Client: What chemical problem does this site on 5-oxoprolinase subunit A pose?

Consultant: It is mostly loops, mixing arginines and aspartates with aromatic side chains and exposed backbone. A binder has to accommodate charged, polar and greasy groups side by side. Nothing here has been made or tested, so structures and outcomes alike are predictions.

Client: The target sequence is: MTTIDLNSDLGESYGSWVMGNDVAVLDLVSSANIACGFHAGDATVLFKTVRAAHARHVRIGAHIGYNDIAGFGRRNLDVAHDDLVAETIYQIGAIQAAAKASGAVVEYVKPHGALYNTIAVDEAQAAAVIEGIKLVNPELSLMALAGSQIVEQARAAGLQVEQETFADRAYTADGQLVSRKLPGAVLHDPETAARQALAFATGQPITAITGESVLVDANSICVHGDNPQALALVEKIVTTLAAHEVQVSHAR

The starting design, a 66-residue minibinder, is: SAEELEEEIQKLWQEMKDLDDDAYRDPNTTPEEREARNNRITALGLQISYLLYQLYEYYQRYQRQQ

True or false: D22E/R34Y would boost its affinity.

Consultant: False; predicted affinity goes down. On the binder's first helix, E22 trades a hydrogen bond to target S179 for a salt bridge to R169. On the second, Y34 still touches target N76 but loses the arginine's hydrogen bonds to it. Either change could be responsible.

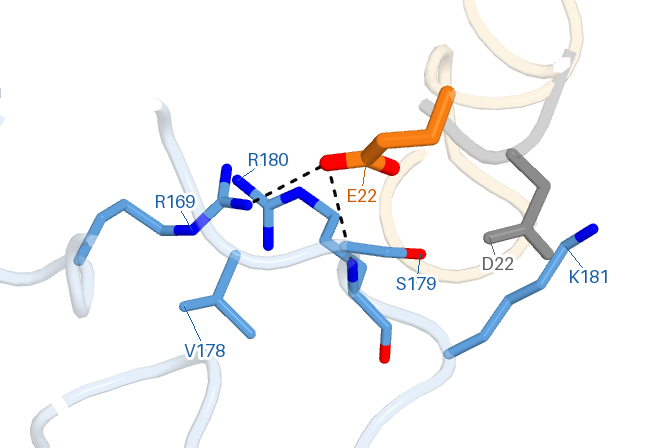
D22E beside target R169 and residues V178 to K181, with the old side chain gray, the new one orange and the target blue. Only one of the repeated predictions is pictured each time, with dashes for its possible hydrogen bonds; the text follows the consensus of the predictions, so the two can differ.

Client: I wonder whether D20Y/R25L makes it a weaker binder.

Consultant: Yes, weaker in the prediction, with no reliable placement on the target. The binder's D20 forms a salt bridge with target R74 and hydrogen bonds to N117 and the A114 backbone, while its R25 bonds to the target's L177 backbone. Both polar side chains go at once, so I can't divide the blame.

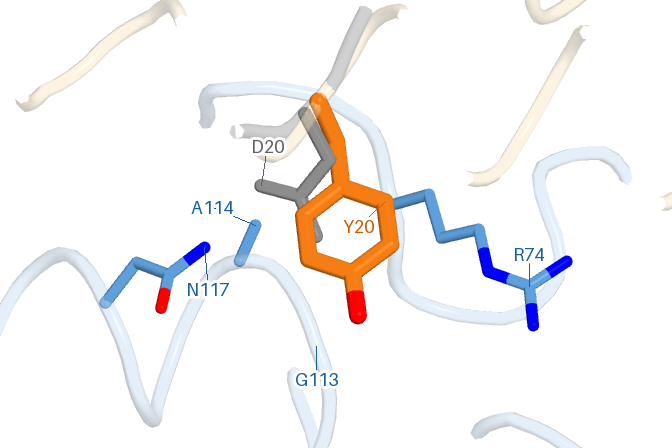
D20Y with target R74, G113, A114 and N117.

Client: Tighter or looser binding after I41M?

Consultant: Looser, as modelled. I41, on the second helix, rests against target G71, R74 and R75. Methionine keeps the arginines but misses G71, and the binder's D20 loses hold of target A114. The compact, branched isoleucine probably fits this loop better.

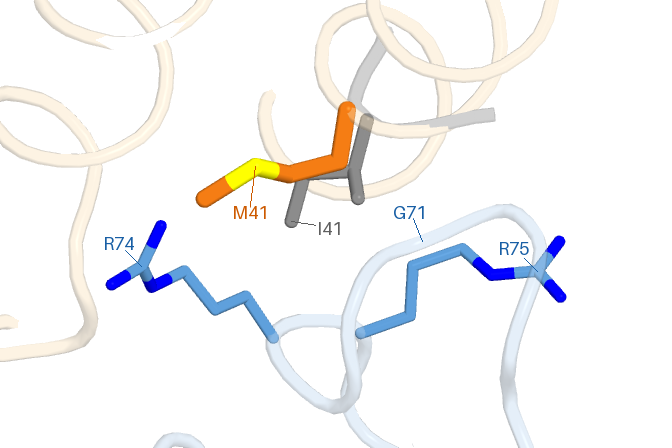
I41M with target G71, R74 and R75.

Client: True or false: M16T/D18R would raise affinity.

Consultant: False; computed affinity falls steeply, and the binder's position becomes uncertain. Threonine may be too short to replace M16 against target G71 and F72, and arginine brings like charge to where D18 meets target R180. Both explanations are plausible.

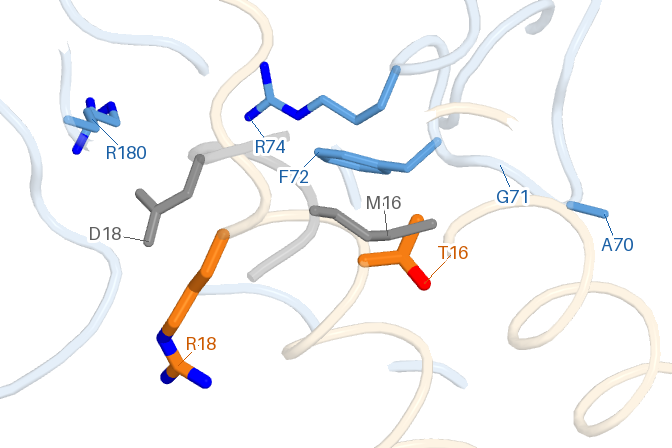
M16T/D18R with target A70, G71, F72, R74 and R180.

Client: Does W13Y weaken the binder?

Consultant: Not weaker, just about equivalent in the prediction. Like the tryptophan, tyrosine on this first-helix site lies against target M19 and F72, and it adds W17, while a little packing disappears elsewhere. Tryptophan itself seems dispensable.

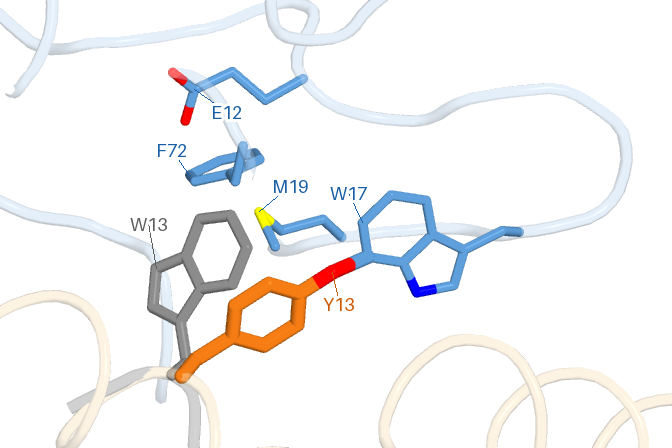
W13Y with target E12, W17, M19 and F72.

Client: Tighter or looser after D18Y/D22E?

Consultant: Predicted looser. Y18 leaves target R180 to hydrogen-bond with D226, and E22 forms salt bridges with target R169 and R180. But the binder shifts, and its D21 replaces D20 as the partner of target R74. New salt bridges don't guarantee a better interface overall.

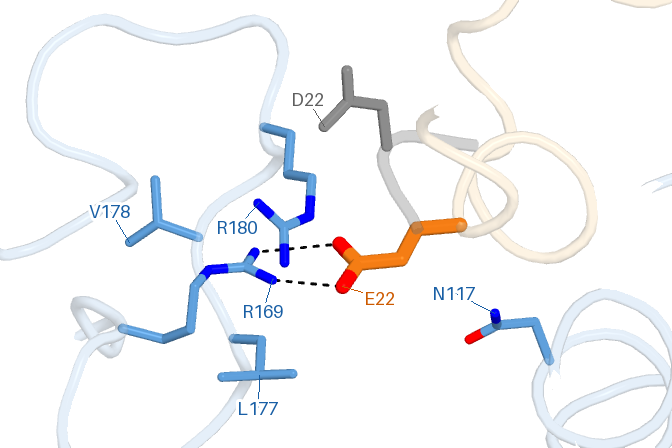
D22E with target N117, R169, L177, V178 and R180, the old binder overlaid on the new pose.

Client: True or false: Q10K would improve affinity.

Consultant: False; modelled affinity stays about level. Q10 only grazes target D226, whereas lysine settles against target W17. The binder moves, giving up D20's salt bridge to target R74 while its first-helix backbone gains hydrogen bonds to that arginine. These may roughly cancel.

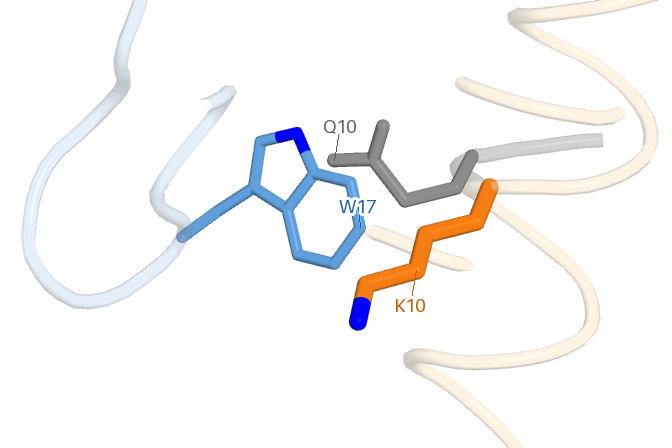
Q10K with target W17, the old binder overlaid on the new pose.

Client: Might M16I/L52P make it weaker?

Consultant: Yes, it is predicted weaker, without a trustworthy pose. The mutations replace M16 against target G71 and F72, and L52 against target W17. Proline may also disrupt the second helix, so this says little about isoleucine alone.

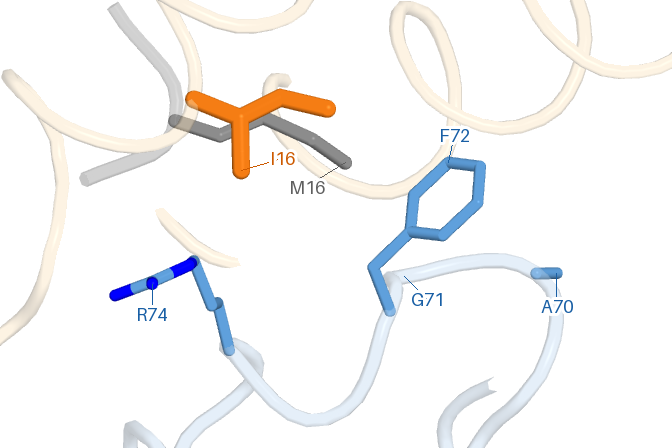
M16I with target A70, G71, F72 and R74.

Client: Tighter or looser with N38H/I48T?

Consultant: Looser, by the prediction. The binder's N38 hydrogen-bonds to the target's N76 backbone, but histidine only brushes R75 and N76. Further along the second helix, T48 meets target W17 where isoleucine met F72, and the binder shifts. The lost backbone bond is one suspect.

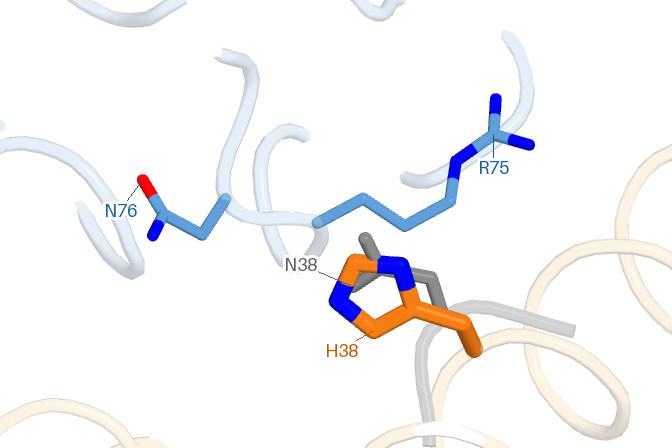
N38H with target R75 and N76.

Client: True or false: D20I would boost affinity.

Consultant: False; predicted affinity drops sharply, and no dependable pose emerges. Isoleucine can't reproduce D20's polar bonds to target R74, A114 and N117, and its branching close to the backbone may crowd the space beside G113 and A114.

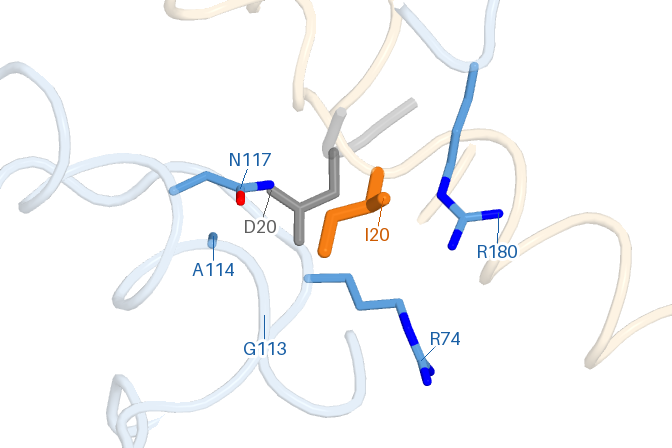
D20I with target R74, G113, A114, N117 and R180.

Client: I wonder whether W13D weakens the binder.

Consultant: Not weaker; stronger, in fact, as computed. The contacts don't explain it well: aspartate gives up the ring's packing on target M19 and F72 and sits near the like-charged D226, although the binder's L52 gains target Y14. This mutant becomes the working design.

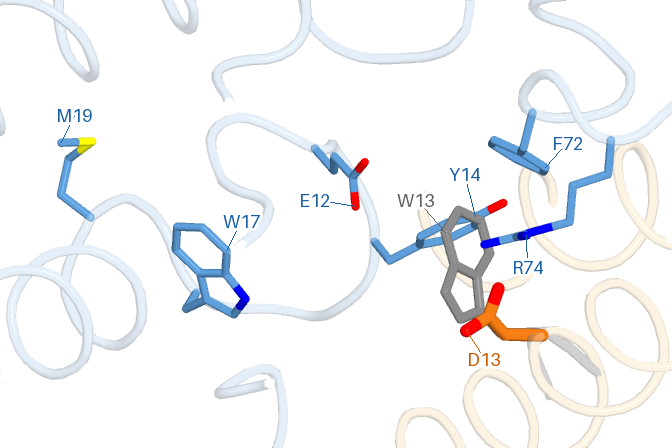
W13D with target E12, Y14, W17, M19, F72 and R74.

Client: Tighter or looser after adding E6G/M16A?

Consultant: Much looser, in the model. Position 6 makes no lasting target contact either way. M16 covers target G71, F72 and R74, while alanine scarcely reaches R74, and the binder's D20 loses its salt bridge. I suspect the missing methionine, though glycine could also destabilize the first helix.

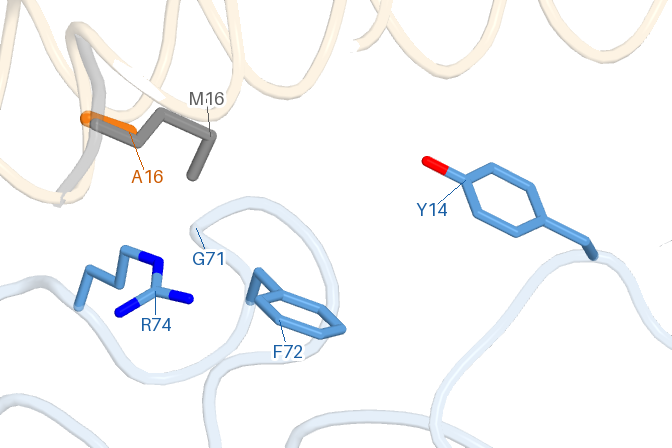
M16A with target Y14, G71, F72 and R74.

Client: True or false: D20M would strengthen binding.

Consultant: True, predicted affinity goes up, and we keep D20M alongside W13D. Methionine forgoes the aspartate's polar bonds but fits against target R74, G113 and A114, while the binder's D13 takes over the salt bridge to R74. A flexible, unbranched chain may fit where isoleucine and tyrosine struggle, though those mutants also lack D13.

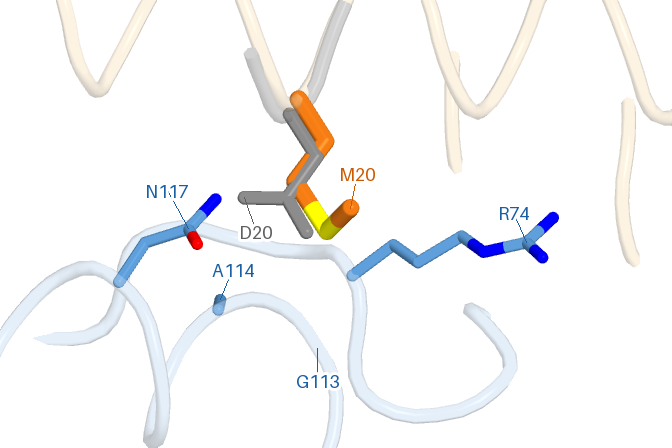
D20M with target R74, G113, A114 and N117.

Client: Does G45E/Q63R make the working design weaker?

Consultant: Yes, far weaker in the prediction, with the pose left in doubt. G45, on the second helix, lightly touches target A70, so glutamate may lack room. Q63 has no persistent target contact.

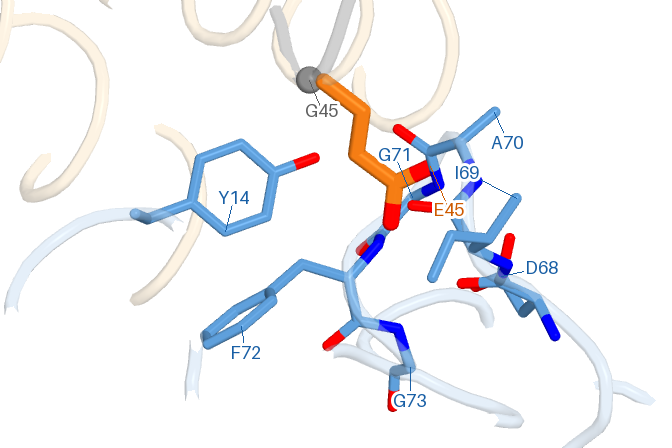
G45E with target Y14 and residues D68 to G73, the mutant overlaid on the earlier design's pose.

Client: And G45E alone, tighter or looser?

Consultant: Predicted far looser, again with no convincing placement. Glutamate is therefore enough to do the damage without Q63R. Glycine probably lets the helix sit close to target A70, where a long, charged side chain is hard to accommodate.

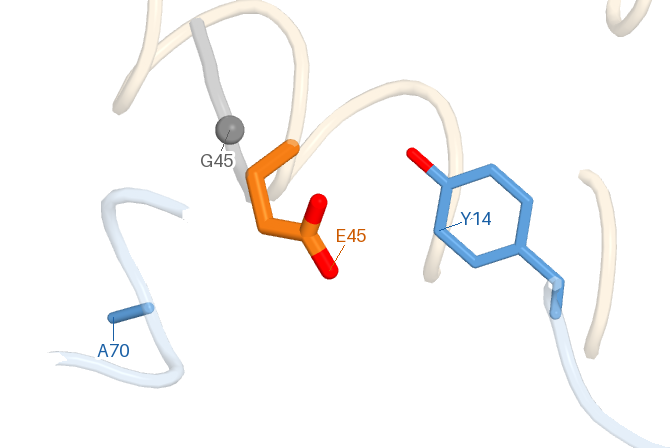
G45E with target Y14 and A70.

Client: True or false: R34K/G45E would increase affinity.

Consultant: False; computed affinity is much lower. E45 now presses on target A70, and the binder's M16 loses target G71. K34 swaps the arginine's hydrogen bonds to target N76 and L77 for a salt bridge to D78. Since G45E alone is so costly, this hardly tests lysine.

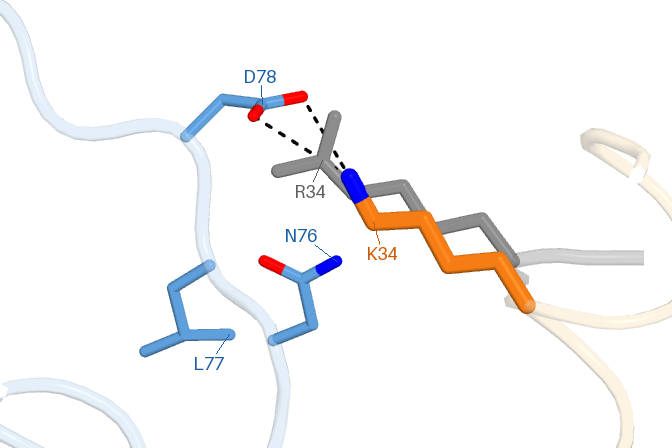
R34K with target N76, L77 and D78.

Client: Would R25P/S49I give a weaker binder?

Consultant: Yes, weaker as modelled. Proline loses R25's hydrogen bond to the target's L177 backbone and its contact with S179, and may distort the first helix. I49 merely skims target A70. The binder shifts, and its D21 and D22 let go of target R180 and K181.

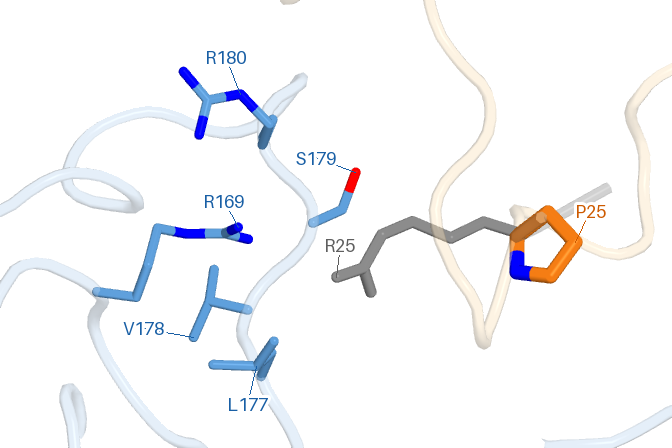
R25P with target R169 and residues L177 to R180.

Client: Tighter or looser after R34K/S49R?

Consultant: Tighter, in the prediction, so both mutations are kept. S49 has no regular partner, but arginine reaches from the second helix to lie against target Y14 and I69 and hydrogen-bond to the I69 backbone. K34 still touches target N76, without the old hydrogen bonds. R49's reach is the likelier explanation, but neither mutation appears alone.

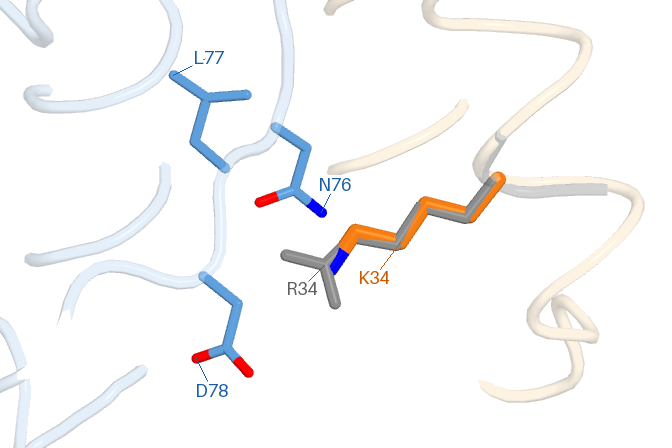
R34K with target N76, L77 and D78.

Client: Which design comes out best?

Consultant: The one carrying W13D/D20M/R34K/S49R. It is predicted to bind far better than the start, with a confidently modelled interface.

Its sequence is: SAEELEEEIQKLDQEMKDLMDDAYRDPNTTPEEKEARNNRITALGLQIRYLLYQLYEYYQRYQRQQ

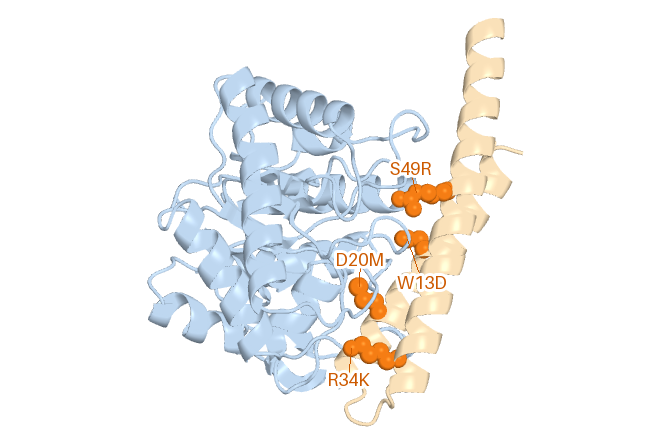
The final complex, with the target pale blue, the binder pale orange and side chains that differ from the start as orange spheres.

Client: So what does this target want from a binder?

Consultant: The predictions favor surrounding target R74, with the binder's D13 supplying opposite charge and M16, M20 and I41 supplying nonpolar packing. Position 20 does best with flexible methionine once D13 is present, and 41 prefers isoleucine to methionine. Position 16 seems to need length, though every replacement comes with another mutation.

Around that center, the favored design hydrogen-bonds to exposed target backbone: binder D21 to R180, R25 to L177, N38 to N76 and R49 to I69. Its K34 rests on target N76, and L52 joins R49 on target Y14.

The predictions argue most clearly against glutamate in place of G45 and isoleucine at 20. Prolines in the helices, tyrosine at 20 and glutamate at 22 also accompany losses, though only in paired mutations. Above all, they favor side chains that fit these loops over salt bridges added for their own sake.